The target is a YkgJ family cysteine cluster protein from Clostridia.

Target sequence: MAIIEVRPWRVNGKVGYDLVVTSPLATIGDYVRAMGRIENLDIYRSYRSGRGDCRGCPHCCGGRLPLTLRDALGLRDGLQILTGKQLKLRDFITEYCTVQTMGPTLDITLRTDGEGYCIFLSPADHLCRLYPYRPLICRTFYCCPATRRALKLRSAVVNAGEDELVYFWQTGKLPVPRTYLKSLCSPALWQALRGR

Starting nanobody, numbered sequentially along the chain: QVQLVESGGGVVQAGGSLRLSCAASGSIRAIITMAWYRQAPGNVRRLVAAINPDLDRTNYEDSVRGRFTISRDNAENTVSLQMNSLKPEDTAIYYCNVDFVSIDSGKFKNSWGQGTQVTVSS

A model of the two together, with the target as the first chain:
């Protein structure tokens, strides 16, 4: 029995996906692995050529693409591999992200080019130059329908991870990472995710 | 720096064939994508074909699909465009474009060739 169950689910007349959390000890890592299984589901996908991934489809490669701390570290590491140059996390944010005031906090998102596309999108073939290192928001499938509880969980995970990145940006210190999904959820959301 | 040298353009009768070649040289750490674009008089430069060597994927403009073939030779850093069944509307300046990682800067770069004229007579 998977710690997080992912399954096809009818959402607004189309087959999307749902998530159920079967263990009170489910981690963010368990969530990330569960989201990877969605690529194998036979569900509706907007704007793709019917494939299970987004290679060659630029539709979601723009607009607001927030990063978790883990996403920023992963992208920085991928850039170091491809370029052969070391890159500090702060320099990654400065060069490749936009930092904006958003109410009482900051929003840290991937920078876009003059056409509004993510700077990592290759213009000739619409392939992501850093595909194996894509951030969580790019891997959670904007083009797929999902239940409200699945969408609320995604928001909770992304927001918590972005708060960690903002903390690093403001202080220069890496925060103590959160591990458990329960700690990211309101009591109502957690109860819903644990229910069927 | 990086230099792109295009060759193979010229004048050909409708229904004929041409092969364009583009050799990339200089401080290239890795090739991401190689592509051909074309620009007809009074029009914007448009993608014709692209090849991503790591994913072994090609992409073609609809009007050239089945007639043109993009390929990369085994020596790397050279891209070719085999153009068959040429039509007068294929007349344009053809530009090589390379998306790469520079040894010098360690950053993503995109470079253009000078262009080579292709003229298809009716």
């Amino acid at each position: 029995m998977a710690i997080i169950e992912v399954r096809p689910w009818r959402v607004n007349g189309k087959v999307g996906y749902d998530l159920v959390v079967t263990s009170p000890l489910a981690t963010i890592g368990d969530y990330v692995r569960a989201m990877g299984r969605i690529e194998n589901l036979d569900i509706y996908r907007s704007y793709r050529s019917g494939r299970g991934d987004c290679r060659g489809c630029p539709h979601c490669c723009g607009g607001r693409l927030p990063l978790t701390l883990r996403d920023a570290l992963g992208l920085r590491d991928g850039l170091q591999i491809l370029t052969g140059k070391q890159l500090k996390l702060r320099d990654f944010i400065t060069e490749y992200c936009t930092v904006q005031t958003m109410g009482p906090t900051l929003d840290i998102t991937l920078r876009t080019d003059g056409e509004g596309y993510c700077i990592f999108l290759s213009p000739a073939d619409h392939l992501c130059r850093l595909y194996p290192y894509r951030p969580l928001i790019c891997r959670t499938f904007y083009c797929c329908p999902a239940t409200r509880r699945a969408l609320k969980l995604r928001s909770a995970v992304v927001n918590a991870g972005e708060d960690e990145l903002v903390y690093f940006w403001q202080t220069g210190k890496l925060p103590v990472p959160r591990t458990y999904l329960k700690s990211l959820c309101s009591p109502a959301l957690w109860q819903a995710l644990r229910g069927r | 720096q990086v230099q792109l040298v295009e060759s193979g353009g010229g004048v050909v009768q409708a229904g004929g064939s041409l092969r364009l070649s583009c050799a990339a040289s200089g401080s290239i750490r890795a090739i991401i994508t190689m592509a051909w674009y074309r620009q007809a008089p009074g029009n914007v430069r448009r993608l014709v074909a692209a090849i991503n060597p790591d994913l072994d994927r090609t992409n073609y403009e609809d009007s050239v699909r089945g007639r043109f073939t993009i390929s990369r030779d085994n020596a790397e850093n050279t891209v070719s465009l085999q153009m068959n069944s040429l039509k007068p509307e294929d007349t344009a300046i053809y530009y090589c474009n390379v998306d790469f990682v520079s040894i010098d800067s360690g950053k993503f770069k995109n470079s253009w060739g000078q262009g080579t004229q292709v003229t298809v007579s009716s």

All structures and binding outcomes here are computational predictions, and none has been measured.

The first round makes T33A in the binder's CDR1. The starting design has no reliably predicted placement on the target, so Thr33 has no known partner. The mutant scores far above the start and becomes the running best. It settles into a defined binding mode, with Ala33 against Asp125 in a target loop. Alanine lacks the branching of threonine, and the smaller side chain probably lets this loop come close.

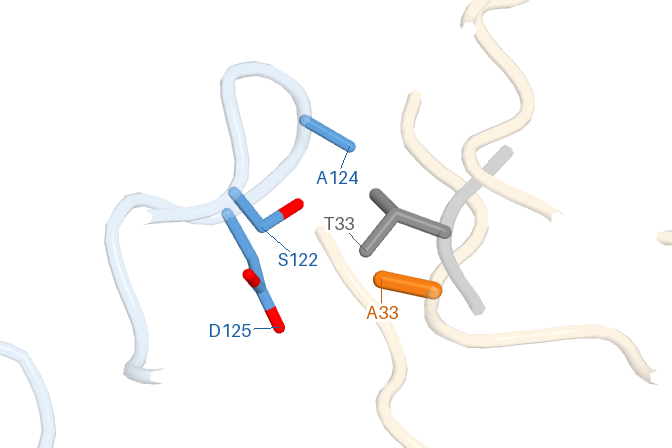
T33A is shown near target Ser122, Ala124 and Asp125, with the old side chain gray, the new one orange and target residues blue. Only one of the repeated predictions is pictured each time, with dashes for its possible hydrogen bonds; a bond that most other predictions lack is treated as absent in the text.

Round two tries A33Y, placing an aromatic ring where alanine meets target Asp125. Computed binding goes down sharply, and Ala33 stays. The model can no longer place the nanobody with confidence, which suggests that there is too little room here for a ring.

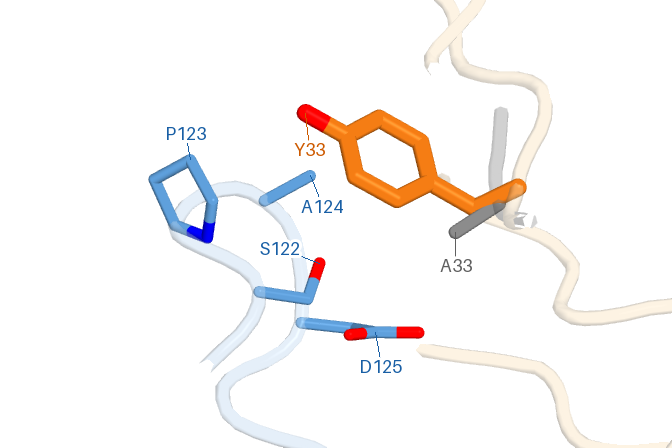
A33Y is shown with target Ser122, Pro123, Ala124 and Asp125.

Round three combines N52L in CDR2 with F108V in CDR3. Asn52 hydrogen-bonds to target Asp125 and touches Leu127, while Phe108 lies against target Leu79, Leu82, Phe120 and Arg129. The pair is predicted to be strongly deleterious and is dropped. No dependable complex emerges. Leucine cannot make the hydrogen bond, and valine would cover less of the largely hydrophobic patch, so either mutation or both could be responsible.

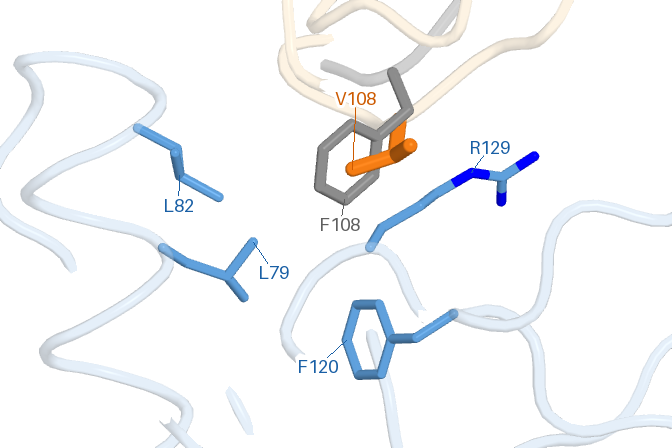
F108V is shown with target Leu79, Leu82, Phe120 and Arg129.

In round four, N52V accompanies N59Q, both in CDR2. Asn52 again starts with its contacts to target Asp125 and Leu127, whereas Asn59 has no consistent partner. This variant badly underperforms the running best in silico, and its placement is uncertain. Both nonpolar replacements of Asn52 have now come with a large loss. That points to the hydrogen bond, although neither was made alone.

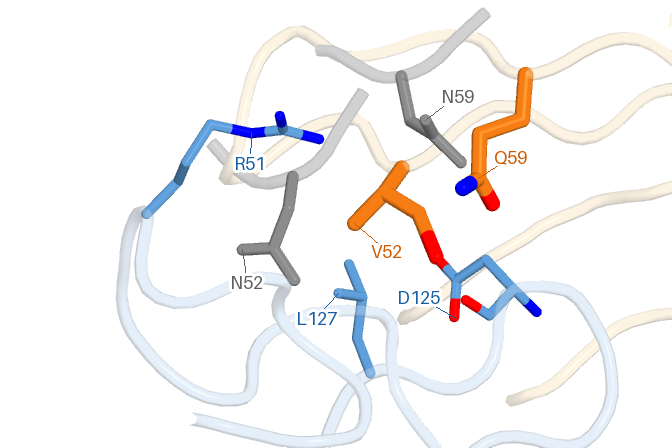
N52V and N59Q are shown with target Arg51, Asp125 and Leu127.

Round five makes R29K and A33T in CDR1. Arg29 hydrogen-bonds to the backbone of target Leu82 and Thr83, at the end of a helix, and also rests on Thr83. Ala33 touches target Asp125. The result is far inferior by the score, and the defined binding mode disappears. Restoring Thr33 undoes the first round's gain and may be explanation enough, so we learn little about lysine at 29.

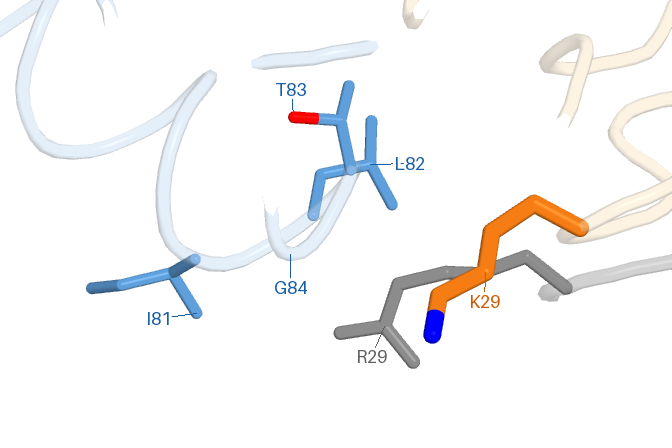
R29K is shown with target Ile81, Leu82, Thr83 and Gly84.

Round six pairs R29Y with A30R. Arg29 has its backbone hydrogen bonds at the end of the target helix, and neighbouring Ala30 only grazes target Leu82. Computed binding goes up, and both mutations join Ala33 in the running best. Tyr29 lies against target Thr83 and Gly84, and Arg30 makes fuller contact with Leu82. The old hydrogen bonds are evidently dispensable in this combination. A flat ring and a long side chain may cover the helix end better, but the credit cannot be divided between them.

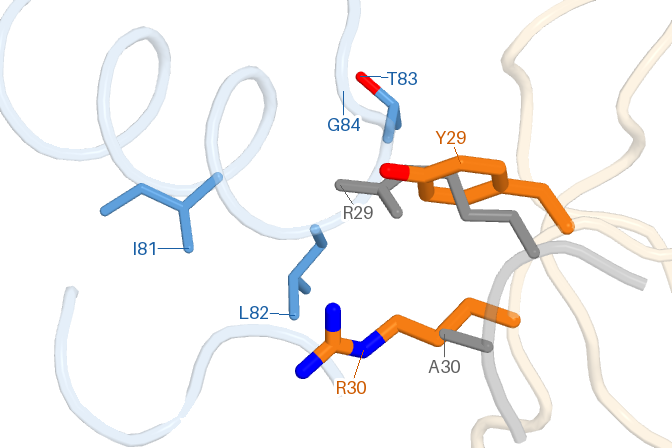
R29Y and A30R are shown with target Ile81, Leu82, Thr83 and Gly84.

Round seven introduces R30H in CDR1 and L55Y in CDR2. Arg30 rests on target Leu82, and the binder's Leu55 lightly brushes the target's Arg55 and Leu127. The double mutant scores far below the running best. With no trustworthy structure to inspect, we can only suppose that one or both of the rigid rings fit poorly.

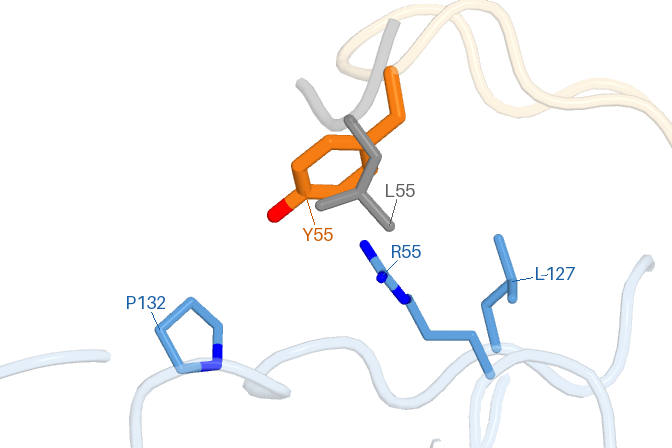
L55Y is shown with target Arg55, Leu127 and Pro132.

Round eight changes only the residue that lies on target Leu82, with R30Y. The mutation is predicted to be highly deleterious, so Arg30 remains. The complex again becomes uncertain. Arginine has a flexible hydrocarbon stem that can lie along a leucine while its charged tip stays in water, and tyrosine may be too broad and stiff to do the same.

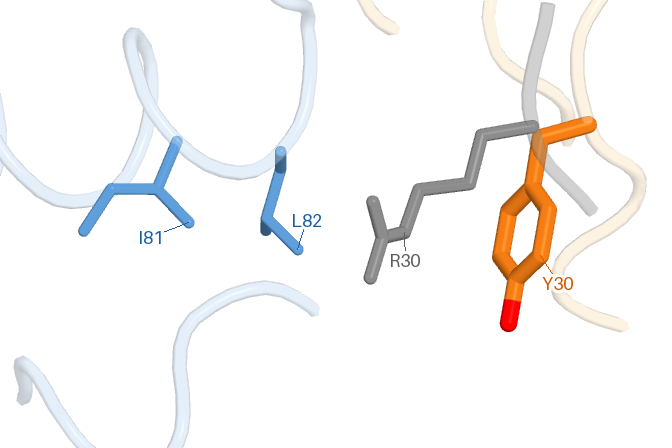
R30Y is shown with target Ile81 and Leu82.

Round nine makes L55I in CDR2 and N97L in CDR3. Leu55 has only glancing contact with target Arg55 and Leu127, and Asn97 sits against target Ala124. This design outperforms the running best in silico, and both mutations are carried forward. Ile55 remains marginal and Leu97 still meets Ala124, so the partners alone do not explain the gain. Leucine plausibly suits an alanine methyl group better than a polar amide does, but neither mutation is tested separately.

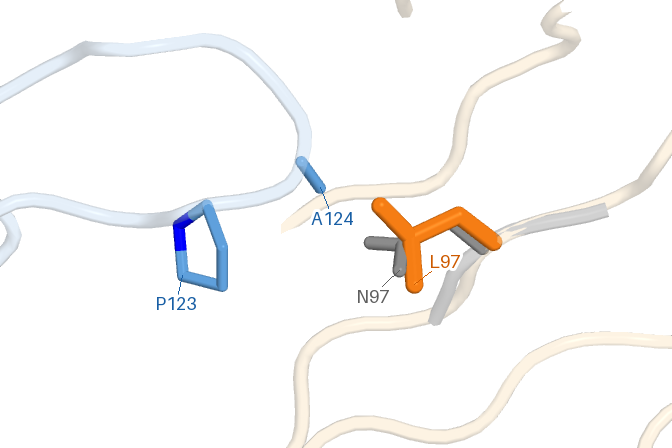
N97L is shown with target Pro123 and Ala124.

Round ten tests D99N in CDR3, where Asp99 hydrogen-bonds to target Ser122 and forms a salt bridge with Arg129. Computed binding falls steeply, and the aspartate is kept. The prediction no longer settles on a binding mode. Asparagine keeps nearly the same shape but removes the charge, so the salt bridge is probably central to this interface.

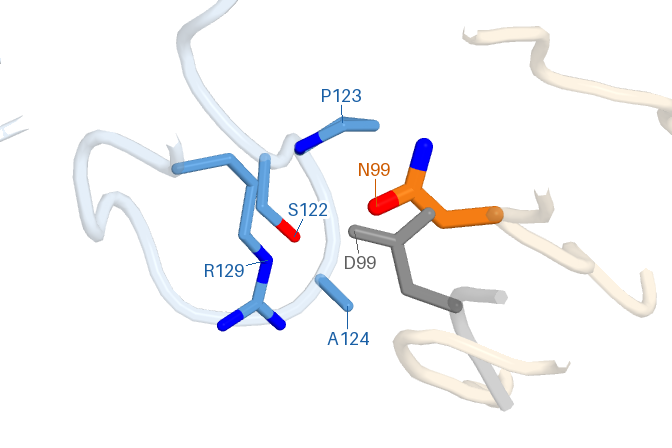
D99N is shown with target Ser122, Pro123, Ala124 and Arg129.

Round eleven combines N59Y in CDR2 with K107V in CDR3. Asn59 has no regular target contact, and Lys107 just reaches target Glu95 and Tyr96. By the score, the variant is far inferior to the running best and is set aside. Tyr59 now meets target Arg51 and Arg55, while Val107 finds no stable partner. The binder's Tyr29 and Ile32 gain contact with target Leu82, and its Arg57 no longer sits close to the like charge of target Arg55. These changes look favourable and do not account for the loss, a reminder that added contacts need not improve a design.

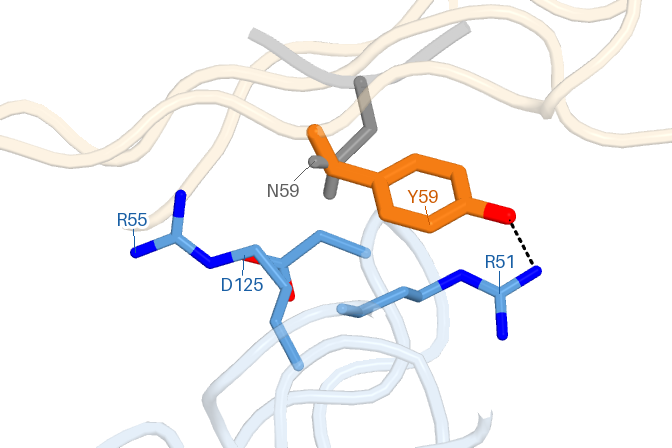
N59Y is shown with target Arg51, Arg55 and Asp125.

Round twelve makes N52D alone, altering the amide that hydrogen-bonds to target Asp125 and touches Leu127. It scores far below the running best. Asp52 gains a salt bridge with target Arg55, but it also places a negative charge beside Asp125, and the binder's Arg57 loses contact with Leu127. Trading a hydrogen bond for repulsion likely costs more than the new bridge returns. Asn52, which can donate to a carboxylate, is retained.

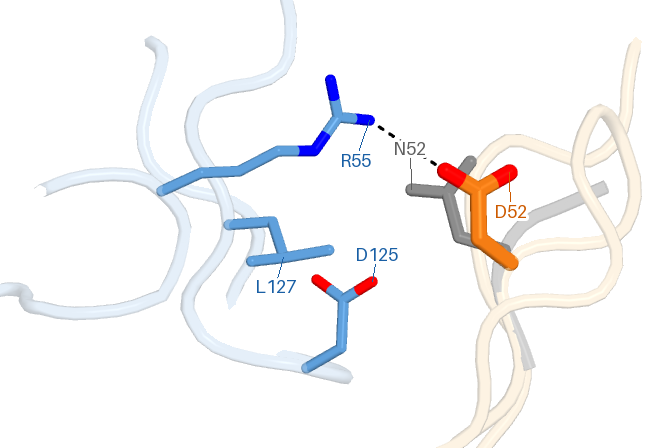
N52D is shown with target Arg55, Asp125 and Leu127.

Round thirteen returns to the alanine against target Asp125, with A33V. The mutant underperforms in silico, though by less than tyrosine did at this position, and Ala33 stays. Val33 reaches both Ala124 and Asp125, but its neighbours in the binder pay for this: Ile32 loses target Arg129, Ala35 loses Ala124, and Ala50 loses Asp125. The extra bulk seems to hold the target loop away, which also fits the results for threonine and tyrosine.

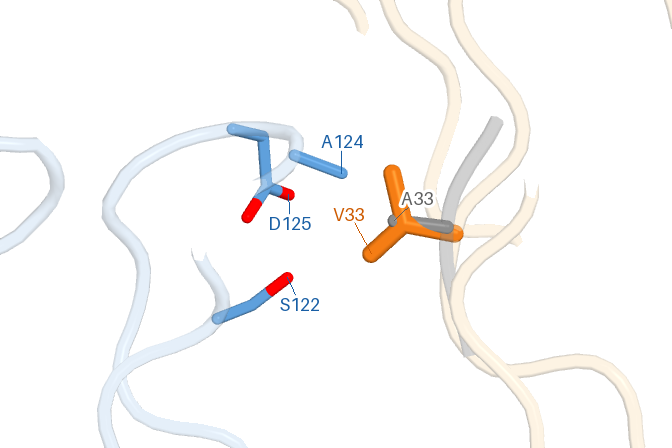
A33V is shown with target Ser122, Ala124 and Asp125.

In round fourteen, R30I puts a branched hydrophobic residue where arginine lies on target Leu82. Computed binding drops a long way, and the running best is unchanged. Ile30 hardly reaches Leu82. The binder's Tyr29 loses target Thr83 and Gly84, and its framework residue Tyr37 loses a hydrogen bond to the backbone of target Ala124. Together with the tyrosine and histidine variants, this suggests that reach and flexibility matter more here than hydrophobicity.

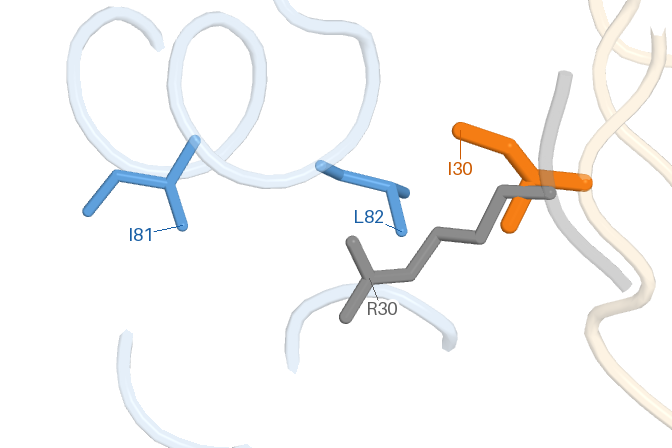
R30I is shown with target Ile81 and Leu82.

Round fifteen makes D99E, lengthening the acid that engages target Ser122 and Arg129. The mutation is predicted to be severely deleterious, and Asp99 is kept. No reliable complex is found even though the charge is preserved. Since asparagine also scores poorly, the site appears to need both the negative charge and the short reach of aspartate.

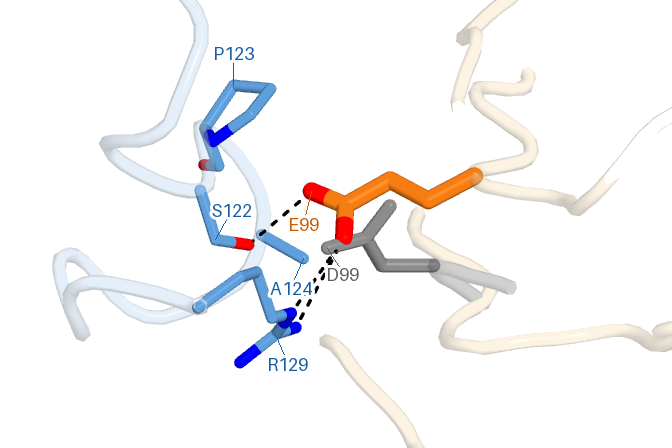
D99E is shown with target Ser122, Pro123, Ala124 and Arg129.

The overall best is the design from round nine, carrying R29Y, A30R, T33A, L55I and N97L. It scores far above the start and has a confidently predicted interface.

Final sequence: QVQLVESGGGVVQAGGSLRLSCAASGSIYRIIAMAWYRQAPGNVRRLVAAINPDIDRTNYEDSVRGRFTISRDNAENTVSLQMNSLKPEDTAIYYCLVDFVSIDSGKFKNSWGQGTQVTVSS

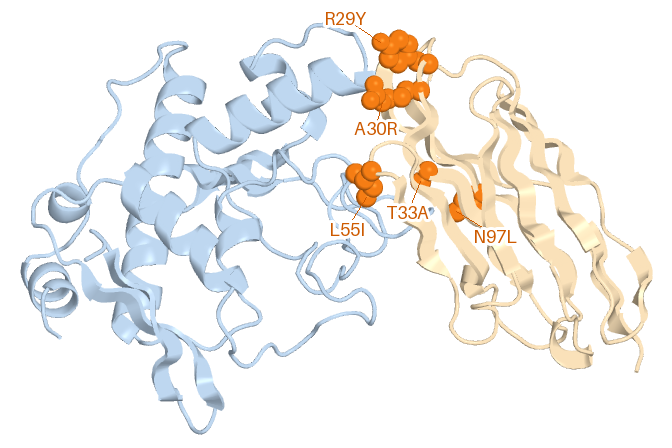
The final complex is shown with the target pale blue, the binder pale orange and the side chains that differ from the start as orange spheres.

The predictions favor a binder that fits closely around the target loop from Ser122 to Arg129. The clearest preferences are for a small alanine at binder position 33, a neutral hydrogen-bond donor at 52 facing target Asp125, and an aspartate at 99 engaging target Ser122 and Arg129. Leu97, gained together with Ile55, offers a nonpolar surface to target Ala124. The model also has the binder's Tyr37 bonding to the backbone of target Pro123 and Ala124, and its Arg57 pairing with target Asp53, though neither is varied.

On the neighbouring target helix, the predictions favor a long, flexible arginine at binder position 30 against Leu82, with Tyr29 over Thr83 and Gly84. The binder's Phe108 covers target Leu79, Leu82 and Phe120, but its own contribution is never isolated. The changes to avoid are added bulk at 33, a negative charge or probably a nonpolar residue at 52, a ring or short branched side chain at 30, and a neutral or longer replacement for Asp99.